Substitutions in a minibinder against a Streptomyces CinA C-terminal domain-containing protein

The target is a CinA C-terminal domain-containing protein from Streptomyces.

Target sequence: MPAPSAGQFLQNALNRAGITSRSDGDGASSYIAIPVGAHGIIMVTGMTGRAKENETDYRPIEHQGWGAVYYPDTKADDGDFTEFYRSTTPDLAQDTARVVKAVQDVIAQRSAS

Starting binder: MSKYTKAQARRQIKDFEKEAKETNKRLRYYRNLGEPKSEGEAEYIKKRLKALKKIIFRLALQISSRRFFLSQ

Predicted starting complex, target first:
């Protein structure tokens, strides 16, 4: 079985945490999308101002950090987003564990309000 | 190693924010249209909304990455 990309590694970690995700994007960016409730979305992508910035389909050894944003309401006309995780951690496993925890915290905070 | 300088990142953020404002205006236009006149129009509007949302999401990620670069 071929080794996973950084994005697939993240999706596997999210799945083990019971969190549904999909790979998404366009020609200018890719990200891992995590639906939150009826209208919210979390997006996680490579985020370091480097060659793999705003990408997920790269080899784990190329990892330089995750960035994550949260849109609480994608149906709003001028919806704001929150930047809740940013790292420069090249160890993919460590960085992924940390961003998954951050994702869990966002989901939990939304449920508590 | 960096794809851009800090000066370029600041300029890019302004450009991305302008594109986001313009894209949101187009989103509002399609969301505020009345009942579609045909199945073809309904499908066109649906595809248009989907494409515009993807642009908004891309711009959010691009703005976020430039802000992070500037903070380092």
């Amino acid at each position: 079985m071929p080794a996973p990309s950084a994005g697939q590694f993240l999706q596997n970690a999210l799945n083990r945490a019971g969190i549904t995700s999909r790979s998404d994007g366009d020609g200018a960016s890719s990200y891992i999308a995590i639906p939150v409730g009826a209208h919210g979305i979390i997006m996680v992508t490579g985020m370091t101002g480097r060659a793999k910035e705003n990408e997920t389909d790269y080899r784990p050894i190329e990892h330089q950090g995750w960035g994550a944003v949260y849109y609480p309401d994608t149906k709003a006309d001028d919806g704001d987003f929150t930047e809740f995780y940013r790292s420069t951690t090249p160890d993919l496993a460590q960085d992924t564990a940390r961003v998954v925890k951050a994702v869990q915290d966002v989901i939990a905070q939304r449920s508590a309000s | 190693m960096s794809k851009y300088t800090k000066a370029q990142a600041r300029r890019q953020i302004k450009d991305f924010e302008k594109e986001a404002k313009e894209t949101n205006k187009r989103l509002r236009y399609y969301r505020n249209l009345g009942e579609p006149k045909s199945e073809g129009e309904a499908e066109y509007i649906k595809k248009r909304l989907k494409a515009l949302k993807k642009i908004i999401f891309r711009l959010a990620l691009q703005i976020s990455s430039r802000r992070f670069f500037l903070s380092q």

All structures and binding effects here are computed rather than measured, and may be mistaken.

What happens with proline in place of the binder's Arg66 and aspartate in place of Phe68, both in helix 2?

Result: Computed binding drops sharply. Arg66 formed a salt bridge with target Glu53, and Phe68 lay against target Met47, Thr48, Arg86, Ser87 and Thr88. The variant has no reliable placement; a helix-breaking proline or a charge replacing the ring could be responsible.

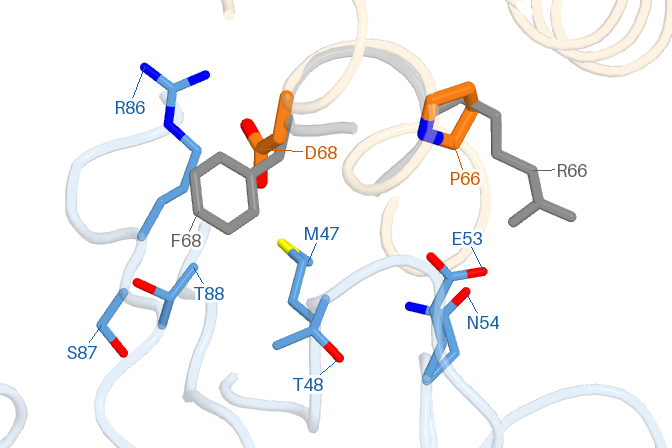
Aspartate for Phe68 and proline for Arg66, overlaid on the earlier pose near target Met47 and Glu53, with old side chains gray, new ones orange and target residues blue. The close-ups each come from a single predicted structure, whose polar contacts are dashed; the description keeps to bonds found in a majority of the models.

What about tyrosine in place of Lys53 and alanine in place of Leu61, along the same helix?

Result: The design is predicted to bind much worse. Lys53 only grazed target Thr74, but Leu61 nestled against target Tyr31, Met43, Thr45 and Val69. Losing that nonpolar contact may be why no convincing complex emerges, though the two substitutions cannot be separated.

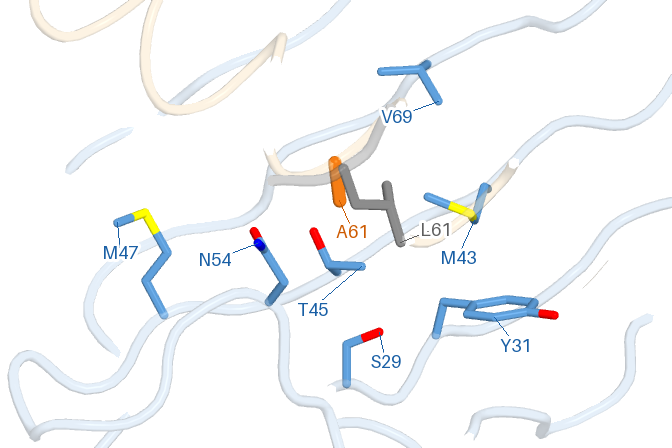
Alanine in place of Leu61, near target Tyr31, Met43, Thr45 and Val69.

How does the binder fare with asparagine in place of Lys54 in helix 2 and arginine in place of the terminal Gln72?

Result: Computed binding is about unchanged, and the starting design stays. Lys54's salt bridge to target Asp24 disappears, suggesting it is dispensable, while either residue at 72 merely brushes target Thr88.

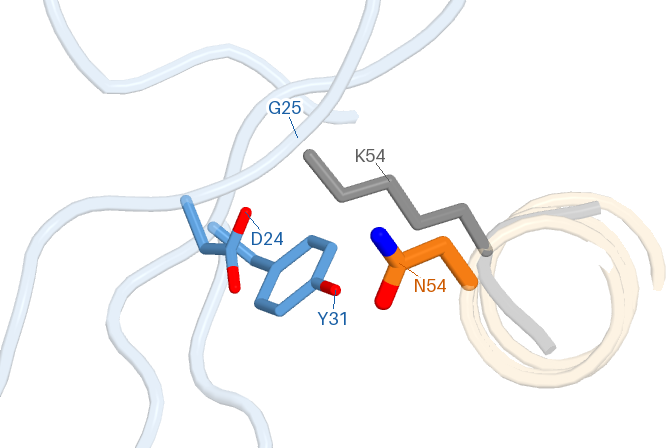
Asparagine in place of Lys54, near target Asp24 and Tyr31.

What does isoleucine in place of the binder's Phe68 do alone?

Result: Computed binding goes far down. Although isoleucine is also hydrophobic, the binder loses any dependable placement. The target patch around Met47, Arg86 and Thr88 seems to need the reach or flat face of a ring.

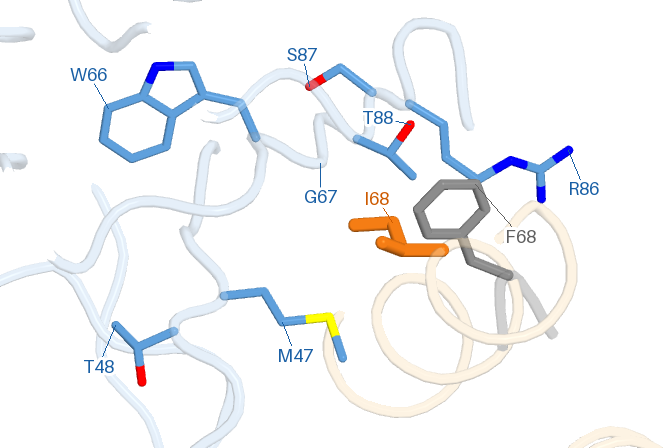
Isoleucine in place of Phe68, near target Met47, Arg86 and Thr88.

And tyrosine in place of Ala60 with methionine in place of Phe68, both in helix 2?

Result: This variant is predicted to bind far worse. Ala60 sat against target Tyr71 and Phe81, and the new complex is too uncertain to read. Removing the ring at 68 may be enough, but the tyrosine could contribute.

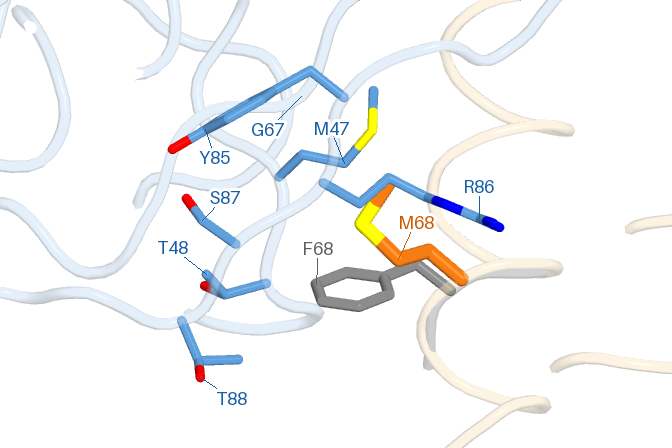
Methionine in place of Phe68, overlaid on the earlier pose near target Met47 and Arg86.

What follows from glutamine in place of Met1, at the binder's tip, and leucine in place of Ser64 in helix 2?

Result: Computed binding goes up, making this the best design so far. Ser64 hydrogen-bonded to target Glu83; leucine instead rests against target Met47, Gly67, Glu83 and Arg86. Gln1 makes no lasting contact. The binder also shifts, bringing its Ala20 and Ile56 onto target Phe81, so the gain cannot be assigned to one side chain.

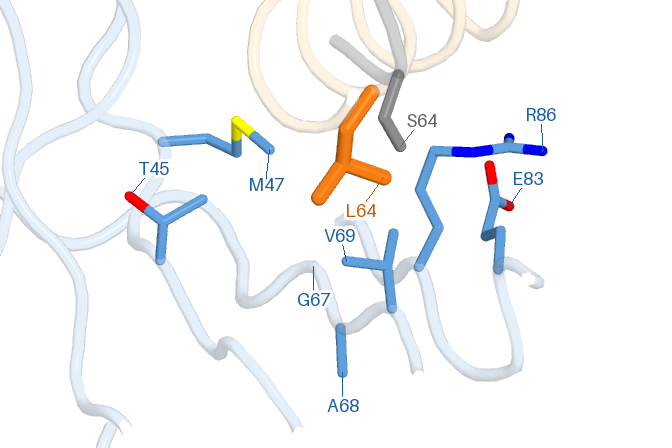
Leucine in place of Ser64, near target Met47, Gly67, Glu83 and Arg86.

What if helix 2 takes arginine in place of Lys53 and leucine in place of Phe57?

Result: The design is predicted to bind better, and both substitutions are carried forward. Arg53 keeps the salt bridge that lysine now made with target Asp73 and adds a hydrogen bond to the backbone of target His39. Leu57 covers target Ile41, Met43 and Tyr71 as phenylalanine did, with less bulk. This step alone cannot divide the credit.

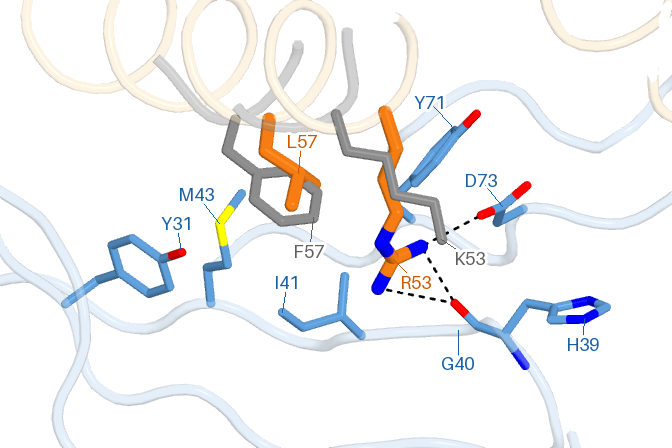
Leucine for Phe57 and arginine for Lys53, near target His39, Ile41, Met43, Tyr71 and Asp73.

How does tyrosine in place of the binder's Ala60 do by itself?

Result: Computed binding falls steeply. Tyrosine keeps alanine's contact with target Phe81 and adds target Tyr71, but helix 1 loses contacts through Ala20, Asn24 and Arg31. Accommodating this side chain may disturb the neighboring helix.

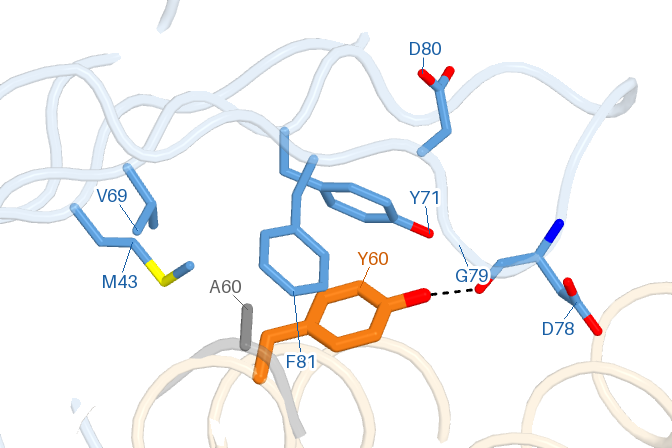
Tyrosine in place of Ala60, near target Tyr71 and Phe81.

What comes of serine in place of Leu64, restoring the binder's original residue?

Result: Computed binding rises, and this becomes the best design so far. Leucine lay against target Gly67, Val69 and Glu83, whereas serine makes only glancing contact. The binder shifts again: its Lys54 and Arg58 pair with target Asp24 and Asp26, and its Ser65 hydrogen-bonds to target Glu53. The benefit may come from this overall seating.

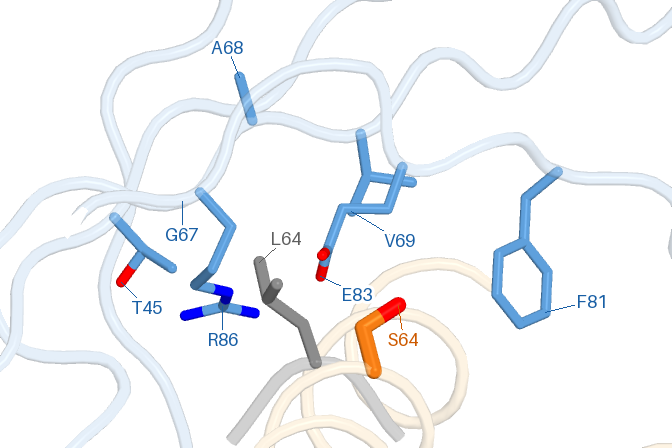
Serine in place of Leu64, near target Val69, Phe81, Glu83 and Arg86.

What about phenylalanine in place of both Leu57 and Ala60 in the binder?

Result: The variant is predicted to bind worse. Phe57 adds contact with target Tyr31, and Phe60 with target Tyr71, Gly79 and Asp80, but binder Arg53 loses its bond to target His39. The extra packing apparently does not compensate.

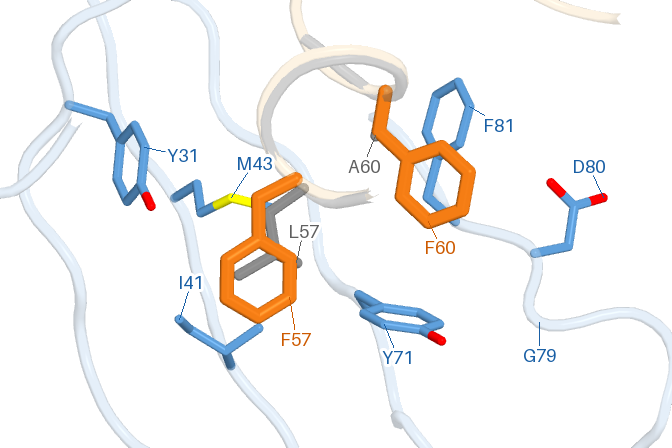
Phenylalanine in place of Leu57 and Ala60, near target Tyr31, Tyr71 and Phe81.

And phenylalanine in place of Leu57 with glutamate in place of Ser71, at the end of helix 2?

Result: Computed binding goes down a long way. Glu71 gains a salt bridge to target Arg86, and Phe57 touches the same residues as leucine. However, binder Arg31 and Arg53 both let go of target Asp73, which may outweigh the new pair.

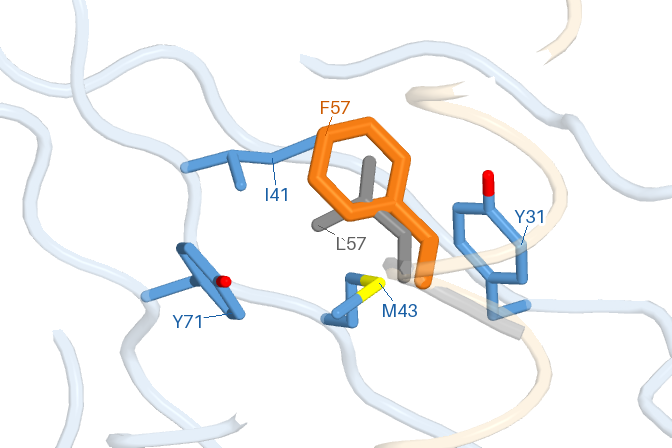
Phenylalanine in place of Leu57, near target Ile41, Met43 and Tyr71.

How does the binder respond to tyrosine in place of Arg53 and asparagine in place of Ser64?

Result: It is predicted to bind much worse, with no trustworthy position on the target. Tyrosine cannot reproduce arginine's salt bridge to target Asp73, a plausible cause, although asparagine at the lightly engaged position 64 may share the blame.

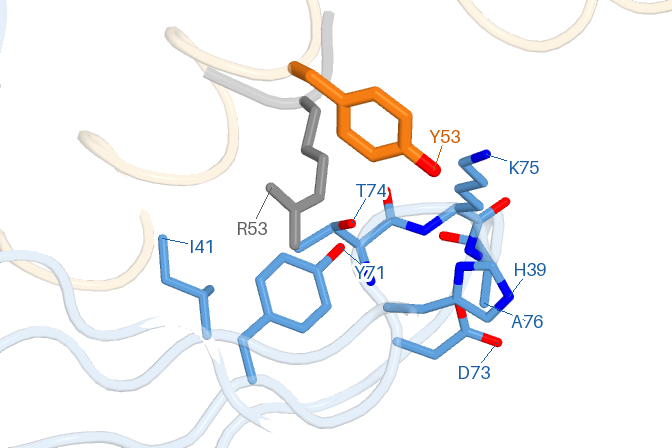
Tyrosine in place of Arg53, near target His39 and Asp73.

What happens with glutamine in place of Arg31 in helix 1 and asparagine in place of Leu57?

Result: Computed binding goes down. Gln31 loses the salt bridge to target Asp73, as does binder Arg53. Asn57 hydrogen-bonds to target Tyr31 but leaves target Ile41 and Tyr71. Both lost charge and reduced nonpolar cover could matter.

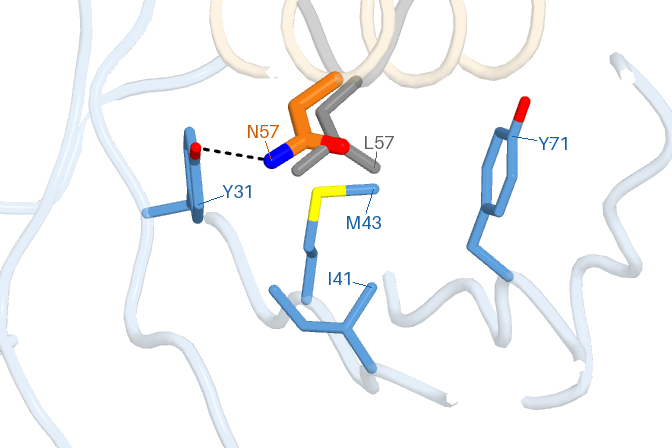
Asparagine in place of Leu57, near target Tyr31, Ile41, Met43 and Tyr71.

What about arginine in place of Ser2, in the binder's opening loop, and histidine in place of Leu57?

Result: This design is predicted to bind worse. Position 2 hardly meets the target either way, and histidine keeps leucine's partners, so the contacts do not explain the decline. A polar ring may suit this hydrophobic patch less well.

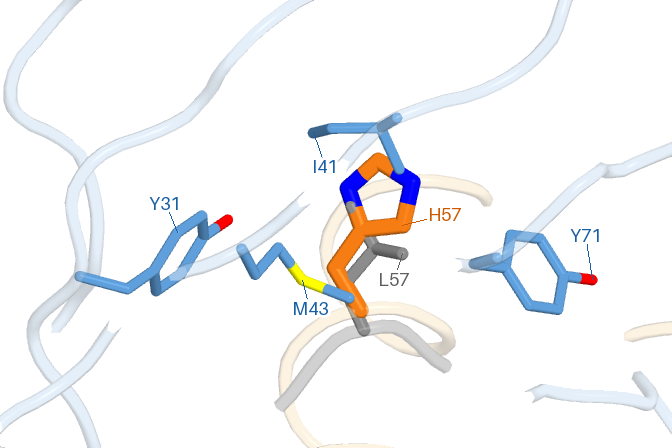
Histidine in place of Leu57, near target Ile41, Met43 and Tyr71.

What if the binder has histidine in place of Tyr4, in that loop, and phenylalanine in place of Leu27 in helix 1?

Result: Computed binding drops greatly. Tyr4 leaned on target Glu53 and hydrogen-bonded to it, while the shorter histidine holds no steady contact. Phe27 reaches target Lys75, but binder Arg31 loses target Asp73 and binder Phe68 loses target Met47. Either substitution could be responsible.

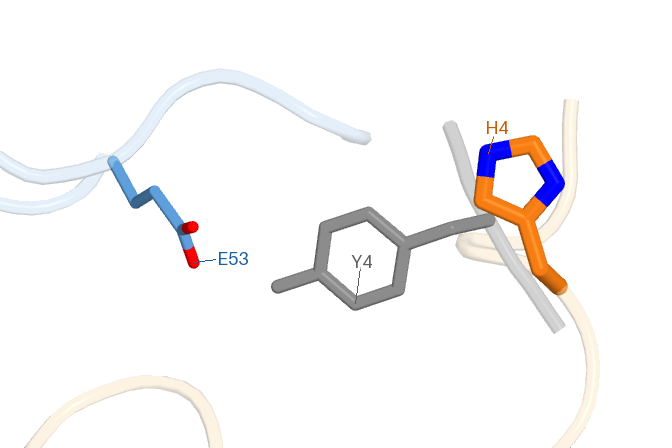
Histidine in place of Tyr4, near target Glu53.

What does phenylalanine in place of the binder's Leu57 do on its own?

Result: The design is predicted to bind far worse. The ring adds target Tyr31 and Thr74 to its neighbors, yet binder Arg31 and Arg53 lose target Asp73, and Arg53 also loses target His39. This step isolates leucine's advantage, perhaps that it leaves room for those polar contacts. The milder decline with Phe60 alongside suggests that ring partly offset the harm.

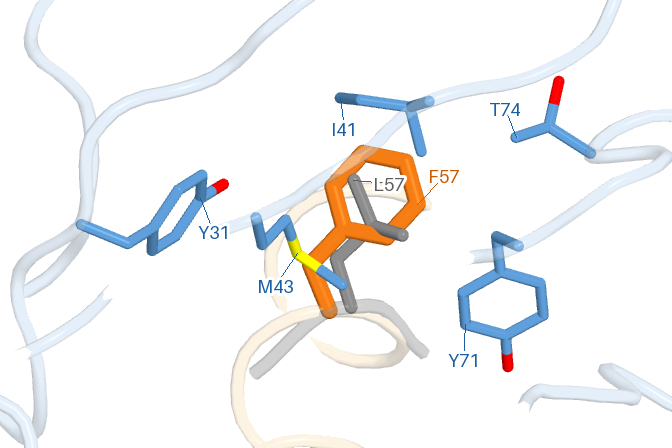
Phenylalanine in place of Leu57, near target Tyr31, Ile41, Met43, Tyr71 and Thr74.

And methionine in place of Ser64 with lysine in place of Phe68, in helix 2?

Result: Computed binding falls heavily. Met64 settles against target Thr45, Gly67, Ala68 and Val69. Lys68 keeps target Met47 and hydrogen-bonds to target Gly46 and Asn54, but gives up target Arg86 and Thr88. The binder shifts and loses its salt bridges to target Asp24 and Asp26. The missing ring is a likely contributor.

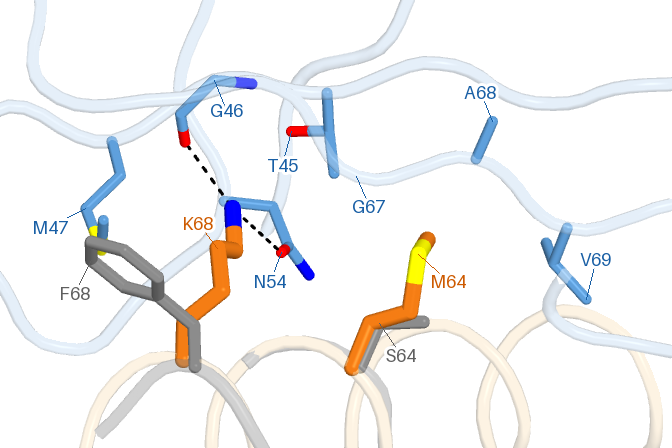
Lysine for Phe68 and methionine for Ser64, with the old binder overlaid on the new pose, near target Thr45, Met47, Asn54 and Val69.

The best design overall carries glutamine in place of Met1, arginine in place of Lys53 and leucine in place of Phe57, and is predicted to bind far better than the start.

Final binder: QSKYTKAQARRQIKDFEKEAKETNKRLRYYRNLGEPKSEGEAEYIKKRLKALRKIILRLALQISSRRFFLSQ

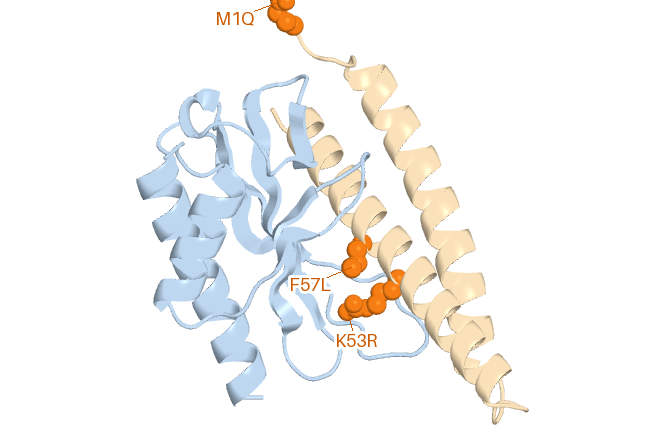
The whole final complex, with the target pale blue, the binder pale orange and side chains that differ from the start as orange spheres.

What does this target want from a binder?

The predictions favor a hydrophobic stripe along helix 2: leucine at 57 against target Ile41, Met43 and Tyr71, leucine at 61 against target Tyr31, Met43, Thr45 and Val69, and phenylalanine at 68 against target Met47, Arg86 and Thr88. Around it they favor arginines at 31 and 53 for target Asp73, and Tyr4, Ser65 and Arg66 for target Glu53, though these residues and Leu61 were never changed singly. In the final setting, serine is preferred to leucine at binder position 64.

They argue against aromatic or polar replacements for the binder's Leu57, tyrosine at 60, and giving up the ring at 68. Added packing tends to lower predicted binding when it costs the surrounding salt bridges and hydrogen bonds near target Asp73.